Biochemist: The target is exodeoxyribonuclease III from Pseudomonadota, with this sequence: MKISTWNVNSLTARLPHVLDWLAANPVDVLALQELKLTDDKFPHQALGEAGYAAVAFGQKTYNGVALLTRAPLAAQAVVRNIPGFADESARVIAATLEAPGGPLRVVNGYFVNGQAPGSDKFDYKMSWLRALRDWLREELAAHPRLVLLGDFNIAPEDRDSYDPVGLAETIHHTSEERHHFQALLGLGLADAFRLFEQPDKSFSWWDYRMLGYQKNRGLRIDHILISQPLVAQATACHIDRVPRKWPKPSDHAPVTLELA

The starting minibinder is: MTLEEKIKIVDNGNFSSIEKLKKIKMYLFAEYMDKGNIPKKTYKKAQALARKYAKKVNLASKSGGTQYIFDEKSAKDYLKELKELLKEDKK

The two are predicted to dock like this:
Amino acid sequence: MKISTWNVNSLTARLPHVLDWLAANPVDVLALQELKLTDDKFPHQALGEAGYAAVAFGQKTYNGVALLTRAPLAAQAVVRNIPGFADESARVIAATLEAPGGPLRVVNGYFVNGQAPGSDKFDYKMSWLRALRDWLREELAAHPRLVLLGDFNIAPEDRDSYDPVGLAETIHHTSEERHHFQALLGLGLADAFRLFEQPDKSFSWWDYRMLGYQKNRGLRIDHILISQPLVAQATACHIDRVPRKWPKPSDHAPVTLELA
Amino acid sequence: MTLEEKIKIVDNGNFSSIEKLKKIKMYLFAEYMDKGNIPKKTYKKAQALARKYAKKVNLASKSGGTQYIFDEKSAKDYLKELKELLKEDKK
Repeated sequence: MKISTWNVNSLTARLPHVLDWLAANPVDVLALQELKLTDDKFPHQALGEAGYAAVAFGQKTYNGVALLTRAPLAAQAVVRNIPGFADESARVIAATLEAPGGPLRVVNGYFVNGQAPGSDKFDYKMSWLRALRDWLREELAAHPRLVLLGDFNIAPEDRDSYDPVGLAETIHHTSEERHHFQALLGLGLADAFRLFEQPDKSFSWWDYRMLGYQKNRGLRIDHILISQPLVAQATACHIDRVPRKWPKPSDHAPVTLELA
Repeated sequence: MTLEEKIKIVDNGNFSSIEKLKKIKMYLFAEYMDKGNIPKKTYKKAQALARKYAKKVNLASKSGGTQYIFDEKSAKDYLKELKELLKEDKK
């Protein structure tokens, strides 16, 4: 089973890229972030012609998340945003899949960016992360086989940044954000990418400006966290840089987990 | 182990000022967020204190806009005043 996450930075703009990528990489699940469209504009027909059903939670202009599933997988018990946390932004969609080895809970998050430490948006990020952790504690109790994936907007460790000294305690690099990432791991989740030996300076996002991609000035901020029953089944986790080379690409690369 | 004891261990360790800053901020945030041992007022003072010592820059980040960055000197100066803040607000 292959499970991928990709912040597409507008699905309208990236639909041709998503279709091309799925044709070359026929994964079982693809989690999307930054749809930037409402649910009534979600391209169900084009994705259906490519063999993918979808559940979506979008909004106008900003945010939006979806789960794409390849037959015979079907999304069930769908949850939109964090239960009990009032949020105007469409950031979370979760579903249960009937996978080999039993039910699989998939939680797709477009985590708050947070702007800068000390801002109201950063306070929102901290409150949102706490609410997510508290809800996931309950989700893990009900769903032992769980995947949390998406754009976390957090570089968990210094090796996840191209300039960890120069960017120390700036957004994505703060002690507060890293504490929350560690709290998610503390629920019994593992960072799937780090279960395997990986190349140095492996990143999932590069600024469009200042030749960021060409100079490999990136961050690893797109993650796949897995519950302990899934750790023994994980065989690979990879960042696919190929789409970043396409014309008018997303600033993010897709990340894929392989489960036996 | 108390926050004061954790800070003392970090201070006595062979760490750069930026490394000490990261470790101490993580412990402080845990005391505030998880344990509730740090009043919100004290925590917000500690956040505001960073702006006194850090260099204000406009970095190309996903959010864009203003960030606050430390070097070894500013991290050292921040930590000195942070520790005094935590002692005074301990009561």

Structural biologist: Every structure and every change in binding we discuss is computed, not measured.

Biochemist: What happens with Met26Glu, Asp34Gln and Leu59Val together in the binder?

Structural biologist: That candidate is predicted to bind more weakly, with no reliable placement. In the starting design, our template, Met26 lies against target Arg178, while Asp34 forms a salt bridge to target Arg133 and a hydrogen bond to His179. Leu59 hardly reaches the target. Losing the methionine's packing or the aspartate's charge could hurt, but the effects can't be separated.

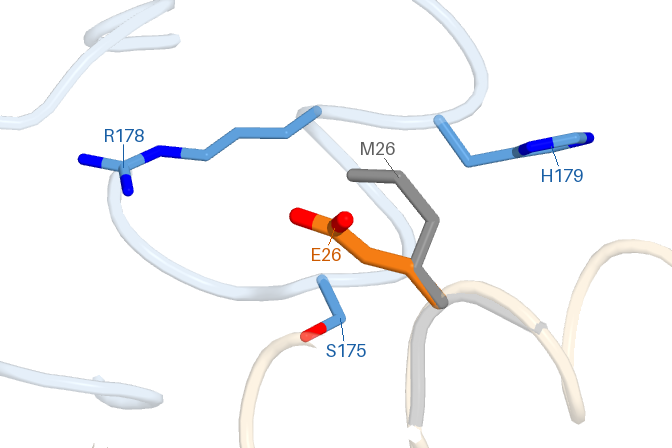
Met26Glu overlaid on the template's pose near target Ser175, Arg178 and His179, with the old side chain gray, the new one orange and target residues blue. Here and below, any dashes link polar atoms that lie close in one sampled model; the text counts only contacts that most of the models share.

Biochemist: And Phe29Arg with Arg51Gln and Ser63Asn?

Structural biologist: Weaker binding is predicted, again without a dependable pose. Binder Phe29, on helix 2, nestles among target Met126, Glu176, His179 and His180, a pocket that may suit a ring better than a flexible, charged chain. But Ser63, which hydrogen-bonds to target Asn113, changes too, as does the peripheral Arg51.

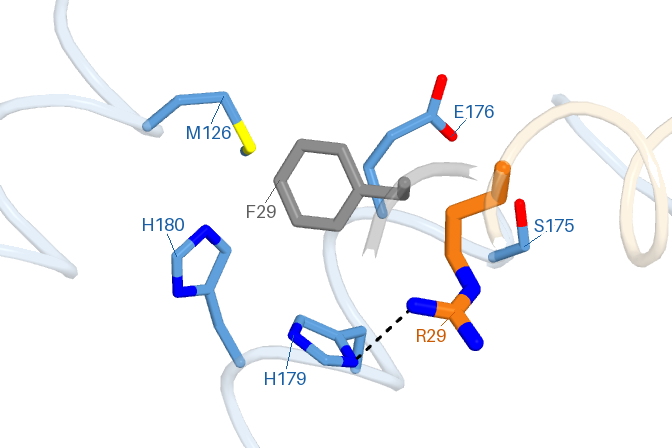
Phe29Arg beside target Met126, Glu176, His179 and His180.

Biochemist: What about Phe29Met, Gln47Arg and Ile69Glu?

Structural biologist: This one is predicted to bind far more weakly, and its position is uncertain. Binder Gln47 and Ile69 only graze the target, so suspicion falls on position 29, where methionine stays hydrophobic but lacks the flat ring. The other mutations could still contribute.

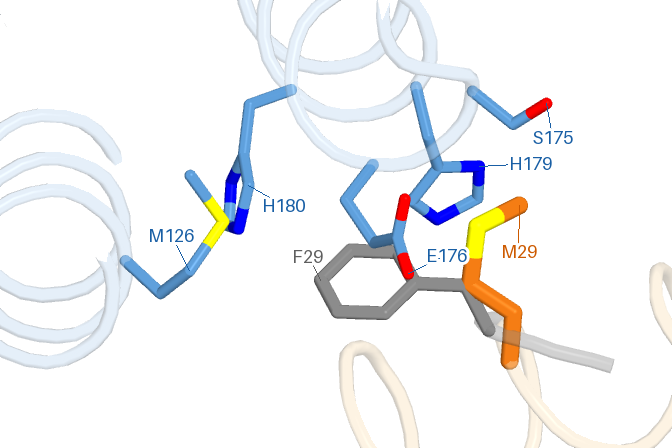
Phe29Met beside target Met126, Glu176, His179 and His180.

Biochemist: How does Lys22Arg fare alone?

Structural biologist: It is predicted to bind more tightly and becomes the template. On binder helix 2, the lysine forms a salt bridge with target Asp158 and a backbone hydrogen bond with Ser175, while sitting near the like-charged Arg178. Arginine keeps all that and adds packing against target Ala168 and Glu169, which probably explains the gain.

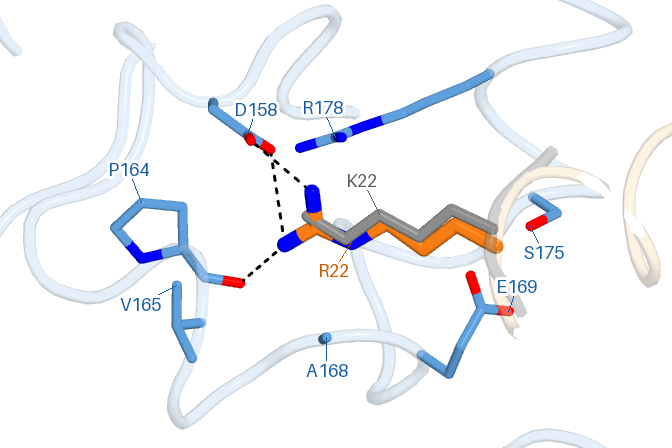
Lys22Arg among target Asp158, Ala168, Glu169, Ser175 and Arg178.

Biochemist: And its neighbor, with Leu21Ile?

Structural biologist: The prediction is much weaker binding, with no trustworthy pose. Binder Leu21 rests on target Glu169. Isoleucine branches closer to the backbone, which could disturb that fit or the helix, though so modest a contact hardly explains so large a loss.

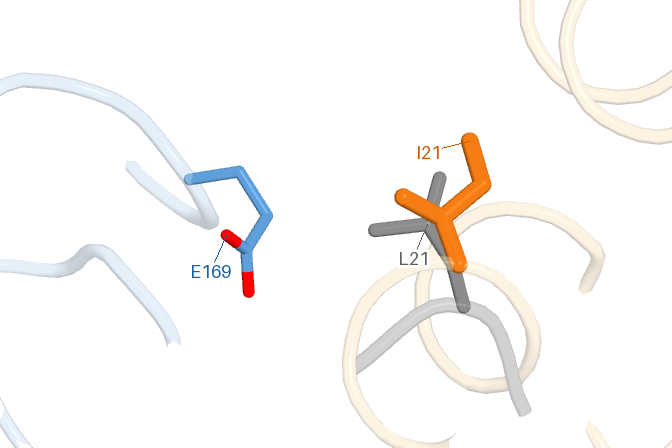
Leu21Ile next to target Glu169.

Biochemist: What does Lys25Tyr do?

Structural biologist: The candidate is predicted to bind far more weakly and can't be placed with confidence. Binder Lys25 lies along target Glu169 and forms salt bridges with it and Glu176. A bulky, neutral ring can't replace that charge pairing, which this pose seems to need.

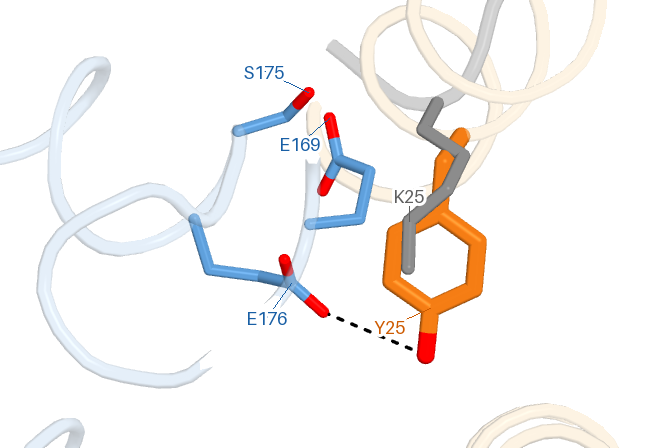
Lys25Tyr near target Glu169, Ser175 and Glu176.

Biochemist: How about Ser61Tyr, on helix 3?

Structural biologist: Predicted binding is essentially unchanged, so the template stays. The serine only brushes target Asp207 and Arg209. Tyrosine hydrogen-bonds to the backbone of target Ile171 and leans on His172, Trp205 and Asp207, while binder Leu59 settles against target Thr170. The added contacts bring no evident benefit.

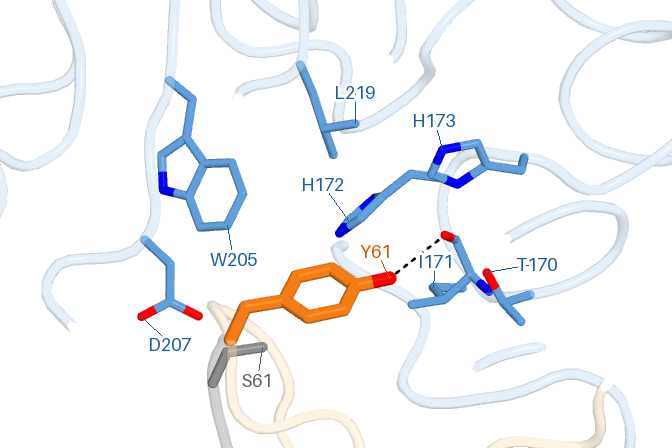
Ser61Tyr with target Ile171, His172, Trp205 and Asp207.

Biochemist: And Arg22Gln?

Structural biologist: It is predicted to bind far more tightly, giving a new template. Glutamine gives up the salt bridge to target Asp158 and the contact with Ala168, but keeps the Glu169 packing and the backbone hydrogen bond to Ser175. Elsewhere, binder Tyr43 gains packing on target Glu176, and binder Leu59 on target Thr170. Both lysine and arginine put positive charge near target Arg178, so I infer that relieving the repulsion outweighs the lost bridge.

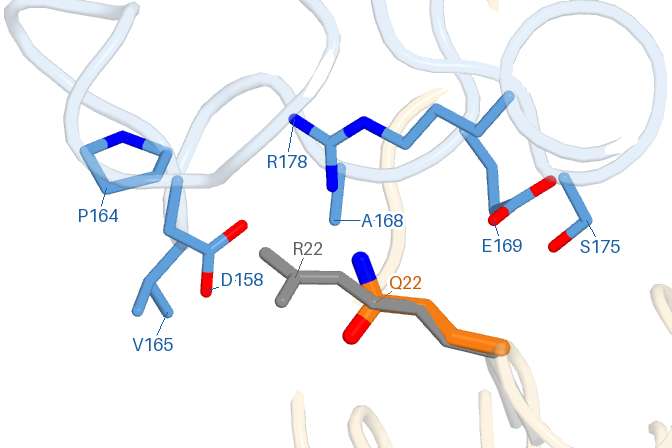
Arg22Gln among target Asp158, Ala168, Glu169, Ser175 and Arg178.

Biochemist: What comes of Asp34Ser, Lys62Tyr and Tyr68Phe together?

Structural biologist: Far weaker binding is expected, and no convincing pose emerges. Serine can't reproduce binder Asp34's salt bridge to target Arg133. In this template, binder Lys62 pairs with target Asp151, hydrogen-bonds to Asn153 and His252, and lies against Trp205, a site tyrosine may fit poorly. Binder Tyr68 makes little contact. Either lost charge could matter.

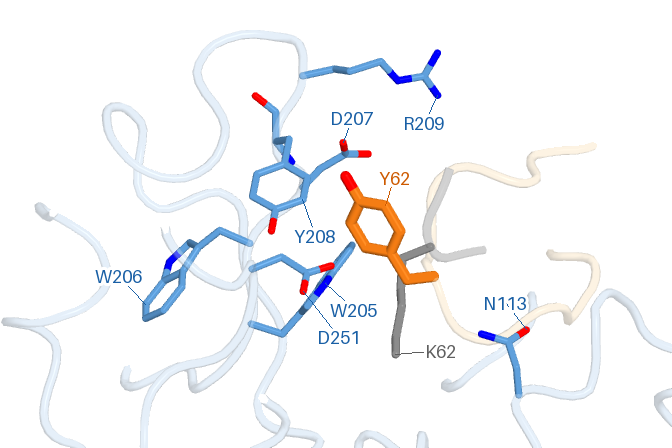
Lys62Tyr overlaid on the template's pose near target Asn113, Trp205 and Asp207.

Biochemist: What about Lys25His by itself?

Structural biologist: That is predicted to bind much more weakly, with its placement unresolved. Histidine is shorter than lysine and mostly uncharged, so it probably can't sustain the salt bridges to target Glu169 and Glu176.

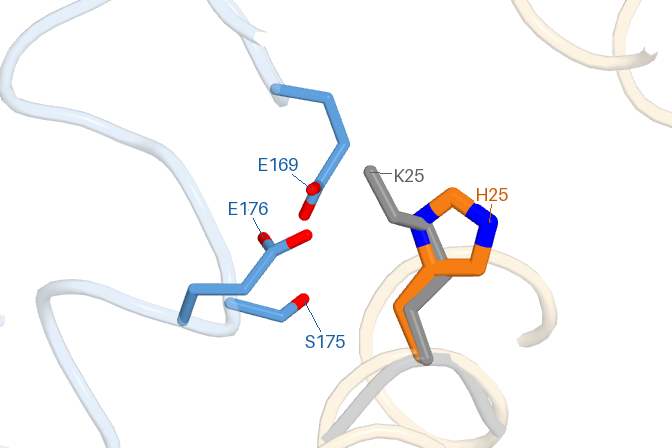
Lys25His near target Glu169, Ser175 and Glu176.

Biochemist: And Lys25His combined with Pro39Ser and Ser61Tyr?

Structural biologist: This candidate is predicted to bind more tightly, and all three mutations enter the template. The pose shifts. In place of lysine's salt bridges, His25 hydrogen-bonds to target Glu176 and rests on Ser175. Tyr61 now meets target Val165, while loop position 39 has no lasting contact before or after.

Binder Ile18 gains packing on target Ala168, and binder Gln22 and Gln47 gain hydrogen bonds to target Glu169 and Glu176, respectively. Binder Leu21 and Leu59 lose their packing, and Gln67 loses its bond to the backbone of target Gln115. Histidine apparently works in this shifted setting, but no single mutation can take the credit.

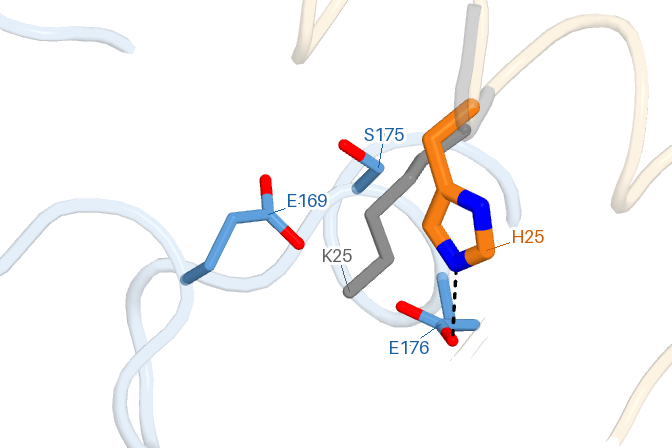
Lys25His, in the combined candidate, near target Glu169, Ser175 and Glu176.

Biochemist: What does Phe15Tyr do?

Structural biologist: Binding is predicted to stay about the same, and the template keeps phenylalanine. Neither ring in this binder loop makes a persistent contact with the target, so the added hydroxyl seems to have little to offer.

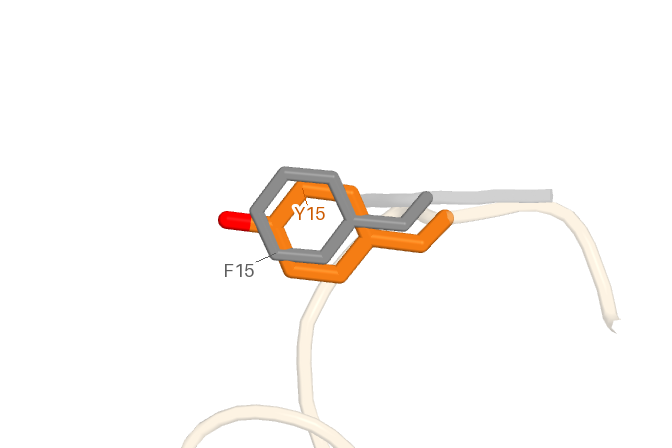
Phe15Tyr, with no target residue close enough to be drawn.

Biochemist: And Lys62Arg?

Structural biologist: It is predicted to bind more weakly. In the shifted pose, binder Lys62 lies against target Gly166, and arginine holds no stable contact. The charge is retained, so shape may be what counts.

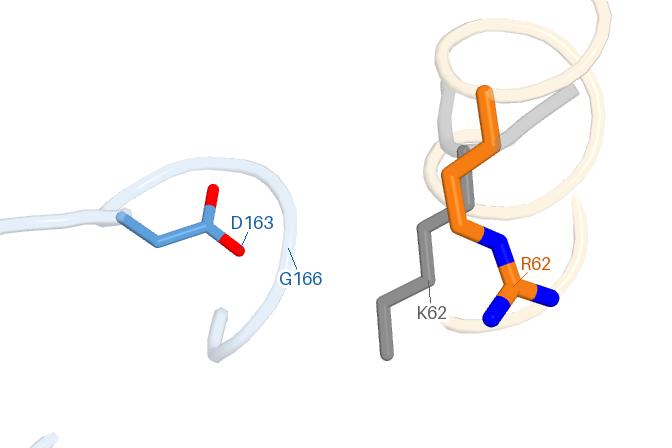
Lys62Arg near target Asp163 and Gly166.

Biochemist: How does Lys62Tyr do alone?

Structural biologist: The prediction is far weaker binding, with no well-defined pose. Like arginine, tyrosine has a broad, flat end, which may sit less well against target Gly166 than the slender lysine. That small contact doesn't fully explain the drop.

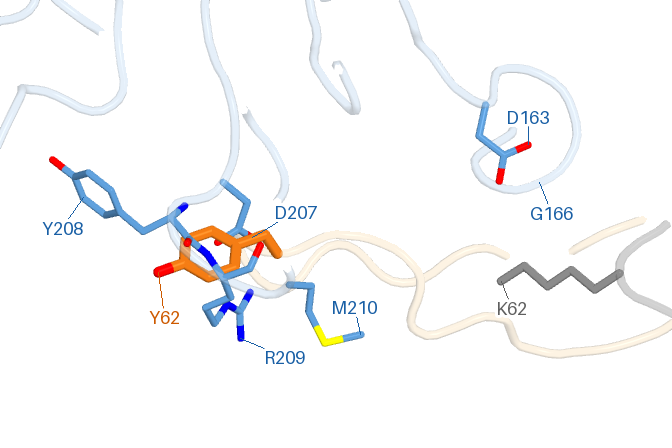
Lys62Tyr overlaid on the template's pose near target Asp163, Gly166 and Asp207.

Biochemist: What about Lys44Glu?

Structural biologist: This candidate is predicted to bind far more weakly and has no credible placement. Lys44, on binder helix 3, forms a salt bridge with target Asp123. Reversing the charge probably turns attraction into repulsion.

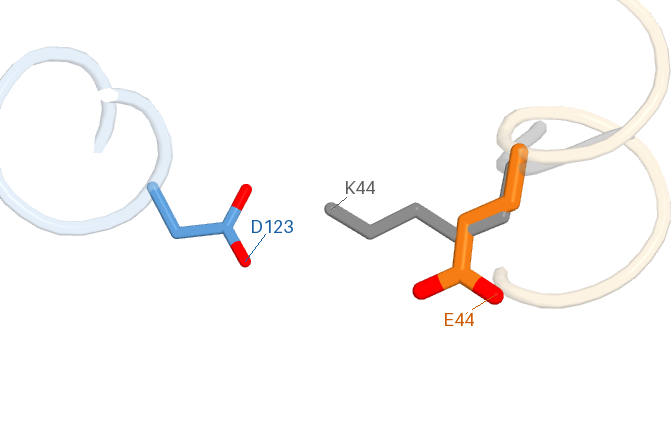
Lys44Glu overlaid on the template's pose beside target Asp123.

Biochemist: Which design is best overall?

Structural biologist: The template carrying Lys22Gln, Lys25His, Pro39Ser and Ser61Tyr. It has a confidently modelled interface and is predicted to bind far more tightly than the start. Its sequence is: MTLEEKIKIVDNGNFSSIEKLQKIHMYLFAEYMDKGNISKKTYKKAQALARKYAKKVNLAYKSGGTQYIFDEKSAKDYLKELKELLKEDKK

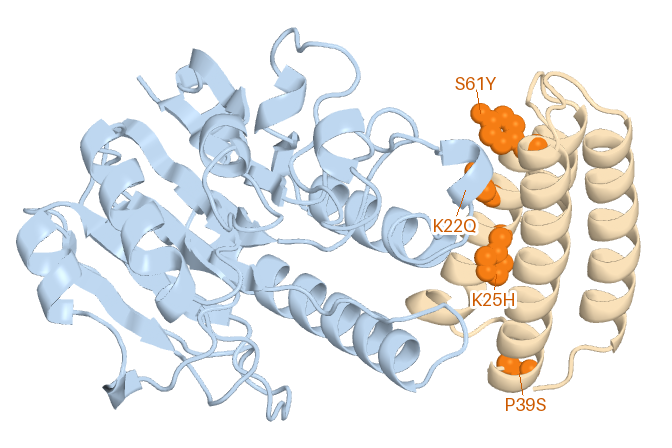
The final complex, with the target pale blue, the binder pale orange and side chains that differ from the start as orange spheres.

Biochemist: So what does this target want from a binder?

Structural biologist: The predictions favor binder helices 2 and 3 covering the target's stretch from Val165 to His180 and the neighboring helix. At binder position 22 they prefer neutral, polar glutamine, given the nearby target Arg178. Position 44 needs a positive side chain facing target Asp123, and position 62 does best with lysine. Target Glu176 takes hydrogen bonds from binder His25, Tyr43 and Gln47, but histidine is favored only alongside its companion mutations. Otherwise, lysine is the choice at 25.

They also support keeping the binder's aromatic Phe29 in its pocket, Met26 against target Arg178 and acidic Asp34 opposite target Arg133, though these change only in combinations. They argue against a negative charge at 44, bulkier groups at 62, a lone ring substitution at 25 and isoleucine at 21.